# Reshaping a nanobody against a DUF4258 protein

A proline sits at the end of a short loop, just where a helix begins, on the surface of a bacterial DUF4258 domain-containing protein. It and its neighbors formed the site for a nanobody, which a script altered round by round. Structures and outcomes alike were computed by a model, with nothing measured at the bench.

Target sequence: MDYRLTRHAIEGLGERSIPLQLVEMVLADPEQQFEEDGLMVYQSRFEGTQGKTYLLRVFVNTAVSPARVVTVYRTSKLNKYWR

Starting nanobody: QVQLQESGGGLVMTGGSLRLSCAVSGRTFSEISMAWFRQAPGKEREFVSGMLWGGGSSYSADSVKDRFTISRDKTKNTVYLQMNSLKPEDTAVYYCAAYVLEEVPDDDSFRVTTYWGQGTQVTVSS

Backbone model:
């Protein structure tokens, strides 16, 4: 999709050491996507270097054009967020 | 602009090892991502491995994890792909990619621009 990132999202990526390429991959081919609290969530599972599985969650305001990535984070709590 | 040049490809026997290099020139990057992709004849380009240029996180596709390792040398502005235990199905053209943030003028936002190298051939023989 055509998108931009907010400054808040960019700052969060840096603080969480999340590679831009992961965000690009999730948005291009998400394992799951759904609406949560007025935002679209795009998410996929990834394995880290220690063999542990994480969920990368990308929150997008699709009510504007181009869409705006507002928050990105990685979590090990798959049971809580995996749909 | 960012320019990428891959090298280190060639012919190797099954079970062998090879190290690819990707020389990065242009703007310096503390906040970019680097990745390796590959494309075999008749197939779509597929992700292999990626990392933050600044260090920290890296990850690889399931098909190559435990065999391929991405790394970088800050002093040489070069990203590497160490390929071990090579198999015939690893035969492909390997591409380096850089994901770069660019500020969008007049929009108070950022765009990701992807730059690609020319590719380097890896052939794994039986």
């Amino acid at each position: 999709m055509d998108y931009r990132l907010t400054r808040h999202a960019i700052e969060g990526l840096g603080e969480r050491s999340i590679p831009l390429q992961l965000v690009e991959m999730v948005l291009a081919d998400p394992e799951q996507q759904f609406e949560e609290d007025g935002l679209m969530v795009y998410q996929s599972r990834f394995e880290g270097t220690q063999g542990k599985t994480y969920l990368l969650r990308v929150f997008v305001n699709t009510a504007v054009s181009p869409a705006r990535v507002v928050t990105v984070y990685r979590t090990s709590k798959l049971n809580k967020y995996w749909r | 602009q960012v320019q990428l040049q891959e090298s280190g490809g060639g012919l190797v026997m099954t079970g062998g090892s090879l190290r690819l290099s990707c020389a990065v020139s242009g703007r310096t990057f503390s906040e970019i991502s680097m990745a390796w992709f590959r494309q075999a004849p008749g197939k779509e380009r597929e992700f292999v491995s990626g990392m933050l240029w600044g260090g920290g996180s890296s990850y690889s596709a399931d098909s190559v994890k435990d065999r391929f390792t991405i790394s970088r040398d800050k002093t040489k502005n070069t990203v590497y792909l160490q390929m071990n235990s090579l198999k015939p199905e690893d035969t492909a053209v390997y591409y380096c990619a850089a994901y770069v943030l660019e500020e969008v003028p007049d929009d108070d936002s950022f765009r990701v621009t992807t730059y690609w190298g020319q590719g380097t051939q890896v052939t794994v023989s039986s």

Residues are numbered sequentially along each chain, not by an antibody scheme, and every substitution was in the nanobody. At the start, its CDR1, CDR2 and framework gathered around the target's Pro19, Leu20 and Gln21. Its CDR3 reached the target's first strand, where Phe110 formed a backbone hydrogen bond with target Leu5.

Round 1. Under Glu31→Leu in CDR1, predicted affinity held steady. The glutamate had only grazed the target's Leu20, and the leucine found no lasting partner, so little was at stake directly. The starting design remained the current lead.

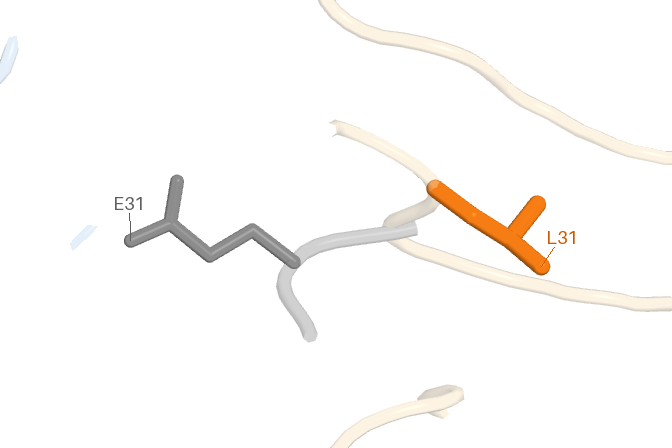
Glu31→Leu, with the old binder laid onto the new pose, the old side chain gray and the new one orange; target residues, blue in close-ups, are too distant to be drawn. Only one of the repeated predictions is pictured each time, with dashes for its possible hydrogen bonds; the description keeps to bonds found in a majority of the models.

Round 2. Predicted affinity for the variant combining Ser58→Thr in CDR2 with Asp107→Leu and Phe110→Pro in CDR3 fell sharply, and the model could not place it reliably. Asp107 had formed a salt bridge with the target's Arg68, while Phe110 had lain against target Arg7 and Ile10. Proline lacks both an aromatic ring and a backbone NH, making it a plausible but unproven culprit. All three were dropped.

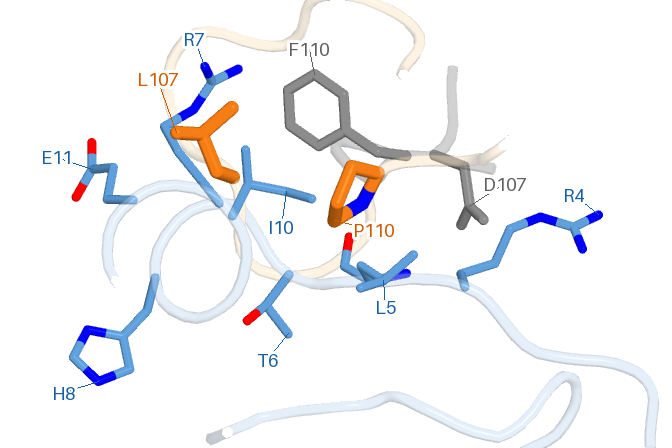
Phe110→Pro and Asp107→Leu, laid onto the earlier pose near target Arg4, Leu5, Arg7 and Ile10.

Round 3. The expected effect of Thr114→Ser in CDR3 was essentially nil. Neither residue held a steady contact with the target, so the missing methyl group apparently mattered little. The current lead stayed.

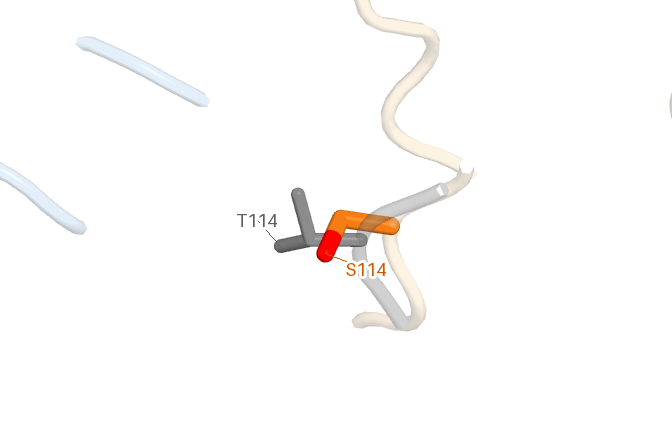
Thr114→Ser, with no target residue close enough to draw.

Round 4. With Tyr99→Lys, Phe110→Tyr and Thr114→Ser together in CDR3, modelled binding was stronger than the current lead's. Tyr99 had rested against the target's Gln21 and Glu24; lysine kept those contacts, touched Leu20 and formed a salt bridge with Glu24. Tyr110 preserved the phenylalanine's interactions and added a hydrogen bond to target Arg7, while Ser114 merely brushed Glu24. Either new polar link could have helped, but neither was tested alone. All three substitutions were carried forward.

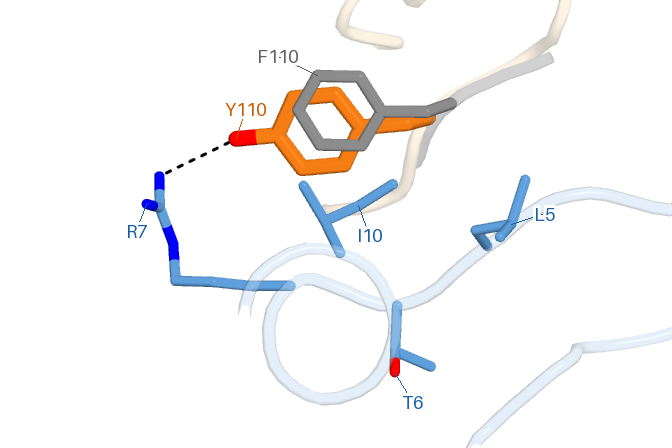
Phe110→Tyr beside target Leu5, Thr6, Arg7 and Ile10.

Round 5. Modelling Asp107→Met in CDR3 suggested unchanged binding. The aspartate had formed salt bridges with the target's Arg4 and Arg68, which methionine hardly reached. Such bridges can be worth little when water competes for the charges, as may have happened here. The current lead kept Asp107.

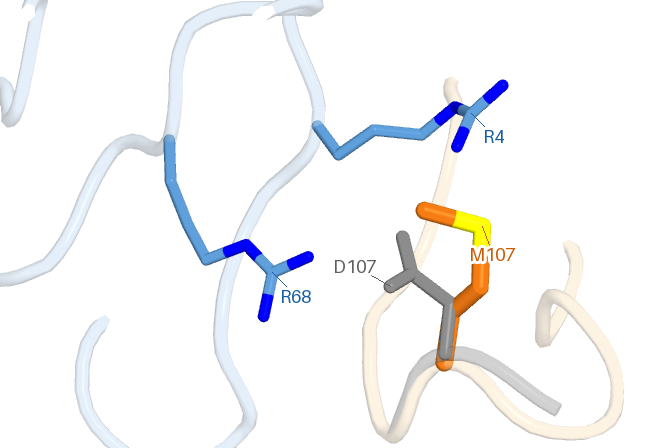
Asp107→Met beside target Arg4 and Arg68.

Round 6. Under Glu31→Leu, now tried on the round 4 design, predicted affinity went up. Neither residue had a steady target contact. Elsewhere, the nanobody's Val112 gained contact with target Leu5 while some other contacts faded, none of which clearly explained the improvement. Leu31 joined the current lead, showing that a substitution's effect can depend on its background.

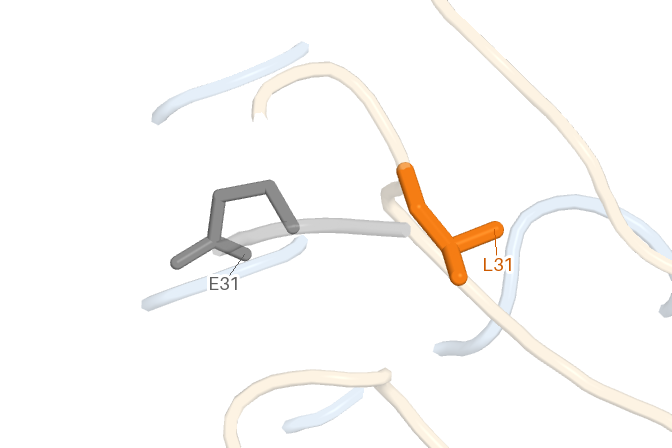
Glu31→Leu, with the old binder laid onto the new pose and no target residue near enough to draw.

Round 7. Predicted affinity for the variant carrying Ser33→Val in CDR1 with Lys99→Tyr and Ser109→Thr in CDR3 dropped steeply, and no dependable complex emerged. Ser33 had nestled against the target's Pro19 and hydrogen-bonded to Gln21 and the backbone of Leu20. Valine has no hydroxyl to offer there, and tyrosine could not replace Lys99's salt bridge to target Glu24. With Ser109, a neighbor of target Arg4, also changed, the blame could not be divided. None was kept.

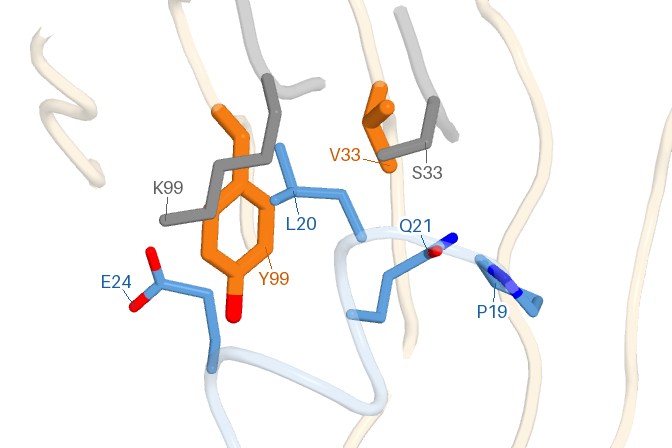
Ser33→Val and Lys99→Tyr near target Pro19, Leu20, Gln21 and Glu24.

Round 8. The computed effect of Ser33→Tyr in CDR1 with Met51→Pro and Tyr59→Asp in CDR2 was severely detrimental, leaving no trustworthy pose. Tyr59 had spread across the target's Ser17, Pro19, Leu22 and Phe46, hydrogen-bonding to Arg74 and the backbone of Arg16 and Ser17. Aspartate was probably too short and polar for that job, though a bulky residue at 33 or a backbone-restricting proline at 51 could also have hurt. The variant was discarded.

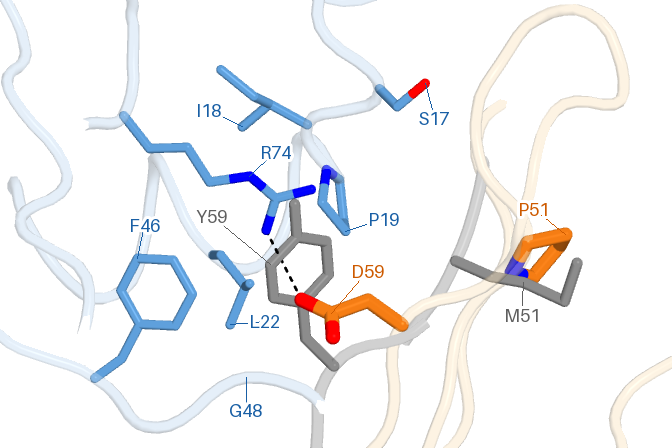
Tyr59→Asp and Met51→Pro near target Ser17, Pro19, Leu22, Phe46 and Arg74.

Round 9. With Val112→Pro in CDR3, modelled binding was far weaker than the current lead's. Valine had touched the target's Tyr3, Leu5 and Leu20, whereas proline no longer reached Leu20. That lost hydrophobic contact may have contributed, as may proline's constraint on the backbone near Tyr110. Val112 stayed.

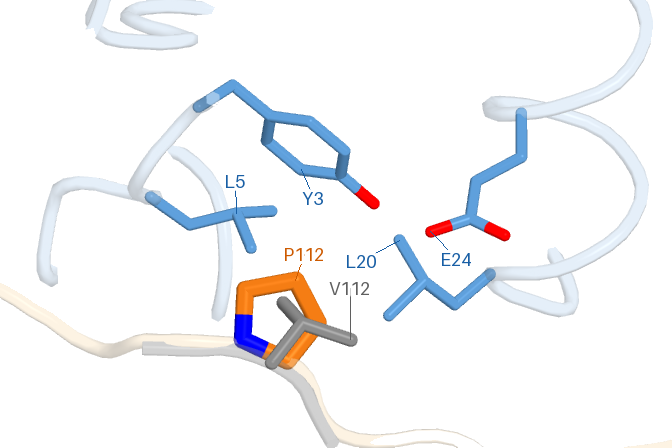
Val112→Pro among target Tyr3, Leu5, Leu20 and Glu24.

Round 10. Modelling Gly55→Tyr in CDR2 suggested poorer binding. Glycine had skimmed the target's Ser17, and the new ring settled against target Gly14. However, the nanobody's Ser33 lost contact with Pro19, and its Tyr59 lost the hydrogen bond to Arg16's backbone. The new contact apparently did not pay for that disturbance, and Gly55 was retained.

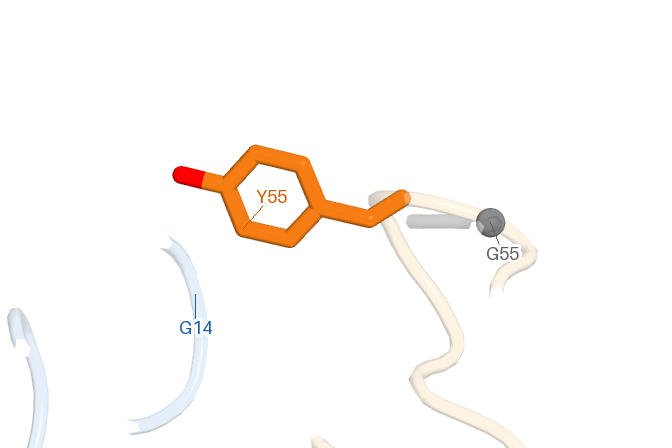
Gly55→Tyr beside target Gly14.

Round 11. Under Lys99→His in CDR3, predicted affinity fell a long way. Histidine still touched the target's Leu20 and Gln21, but offered Glu24 a hydrogen bond in place of a salt bridge. It is shorter than lysine and mostly uncharged at neutral pH, which suggested that a far-reaching positive charge mattered here. Tyr59's bond to target Arg16 also disappeared. Lys99 stayed.

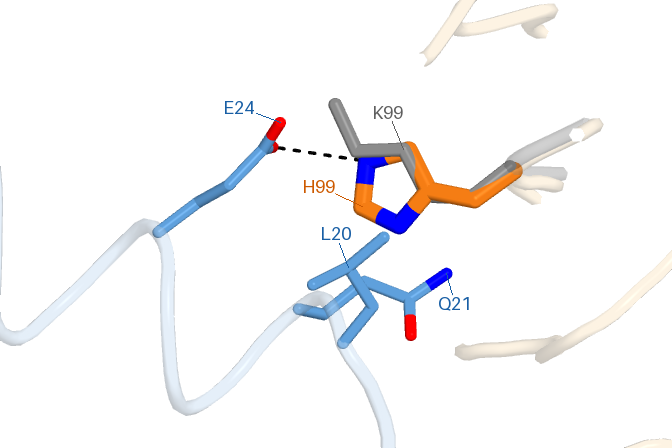
Lys99→His beside target Leu20, Gln21 and Glu24.

Round 12. Predicted affinity for the variant with Ile32→Tyr and Ser33→Pro in CDR1 and Ser109→Gly in CDR3 plunged, and its placement was uncertain. Proline could not supply Ser33's hydroxyl or backbone NH to the target's Leu20 and Gln21, and glycine removed the side chain beside target Arg4. Every variant that replaced Ser33 had fared badly, but always alongside other substitutions, so its importance remained an inference. The current lead stood.

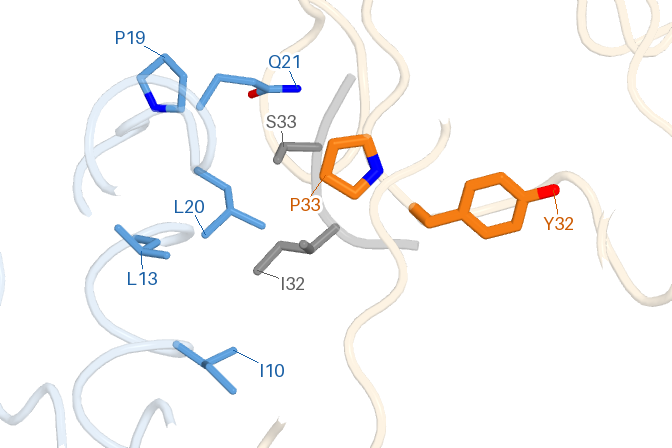
Ser33→Pro and Ile32→Tyr near target Ile10, Leu13, Pro19, Leu20 and Gln21.

Round 13. The expected effect of Gly50→Tyr in CDR2 was strongly detrimental. Glycine had sat just within reach of the target's Pro19, while tyrosine found no steady partner. The pose shifted, and the nanobody's Ser33 lost its contact with Pro19 and hydrogen bonds to Leu20 and Gln21. There was probably no room for a ring, and the substitution was dropped.

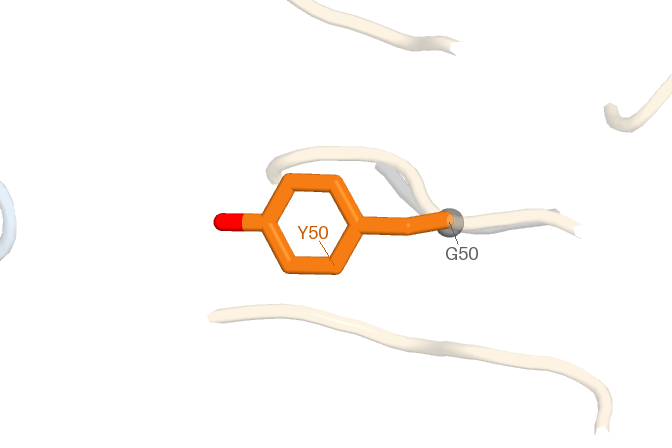
Gly50→Tyr, with the old binder laid onto the new pose and no target residue close enough to draw.

Round 14. With Ile32→His in CDR1, modelled binding was stronger than the current lead's. Isoleucine had only grazed the target's Ile10, Leu13 and Leu20, whereas histidine lay firmly against Leu20. The nanobody's Ser33 also gained contact with Leu20, and its Phe37 with Met25, although Ser33 gave up a hydrogen bond to Gln21. The flat ring may simply have fitted this surface better. His32 was carried forward.

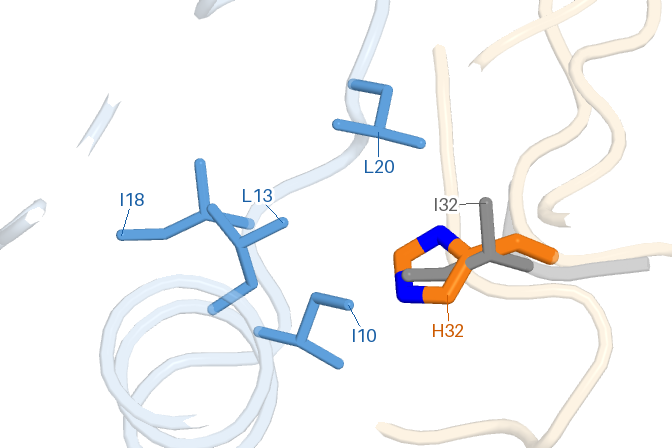
Ile32→His beside target Ile10, Leu13, Ile18 and Leu20.

Round 15. Modelling Ala35→Gln in CDR1 suggested much poorer binding. Both residues touched the target's Gln21, but with glutamine present, the nanobody's Ser33 lost its hold on Pro19 and Leu20. The longer side chain likely wedged the surfaces apart, outweighing new contacts elsewhere. Ala35 stayed.

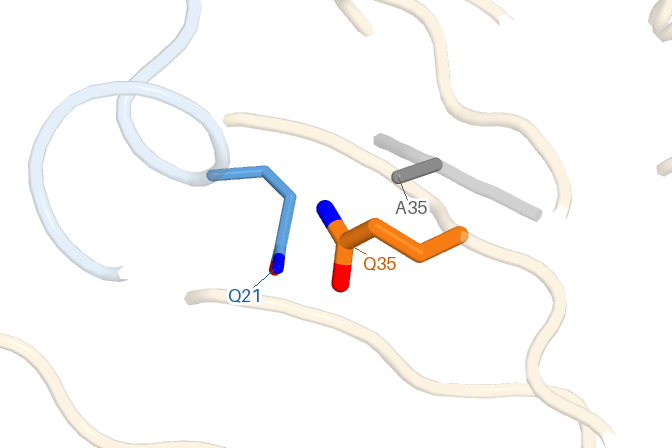
Ala35→Gln beside target Gln21.

Round 16. Under Ser57→Gly in CDR2 with Lys99→Leu and Ser114→Asp in CDR3, predicted affinity dropped heavily. Position 57 lost its backbone hydrogen bond to the target's Ser17. Leucine kept Lys99's contacts with target Leu20, Gln21 and Glu24 but not the salt bridge, and Asp114 brought a negative charge close to Glu24. Swapping attraction for repulsion was a plausible cause, though no substitution was isolated. None was adopted.

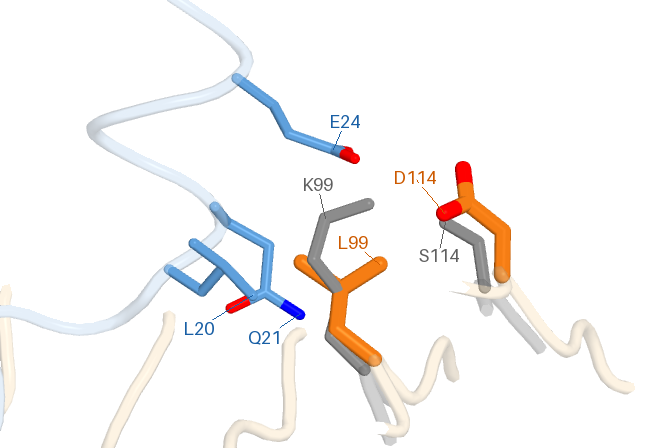
Lys99→Leu and Ser114→Asp near target Leu20, Gln21 and Glu24.

The best design overall came from round 14. It carried Glu31→Leu, Ile32→His, Tyr99→Lys, Phe110→Tyr and Thr114→Ser, and was predicted to bind far better than the start, with a confidently modelled interface.

Final nanobody: QVQLQESGGGLVMTGGSLRLSCAVSGRTFSLHSMAWFRQAPGKEREFVSGMLWGGGSSYSADSVKDRFTISRDKTKNTVYLQMNSLKPEDTAVYYCAAKVLEEVPDDDSYRVTSYWGQGTQVTVSS

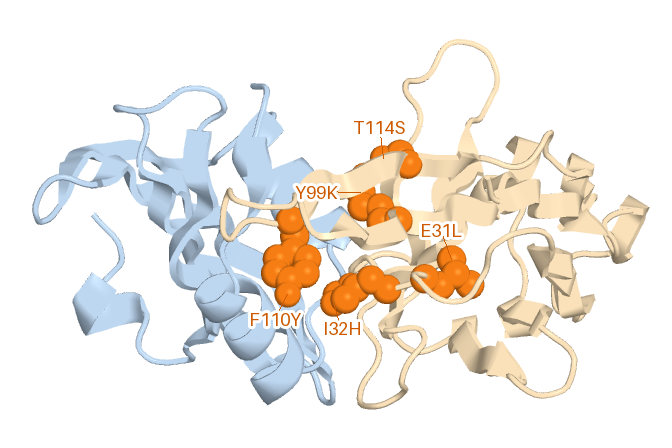
The whole final complex, with the target pale blue, the binder pale orange and side chains that differ from the start as orange spheres.

For this target, the predictions favored a close fit around its Pro19, Leu20 and Gln21. In the nanobody, that meant small residues at 35 and 50, histidine at 32 against Leu20, and probably a hydrogen-bonding serine at 33. Tyr59 supplied a broad aromatic contact beside Pro19, though it was never changed alone.

In CDR3, the predictions favored lysine at 99 facing target Glu24 and valine at 112 against target Tyr3 and Leu20. The best design also had an aromatic residue at 110, lying on target Arg7 and Ile10 with its backbone paired to Leu5. Asp107's salt bridges appeared dispensable, and the benefit of Leu31 depended on context. The models argued against bulk at 35, 50 and 55, proline at 112 and, less certainly, proline at 110 or an acidic side chain near target Glu24.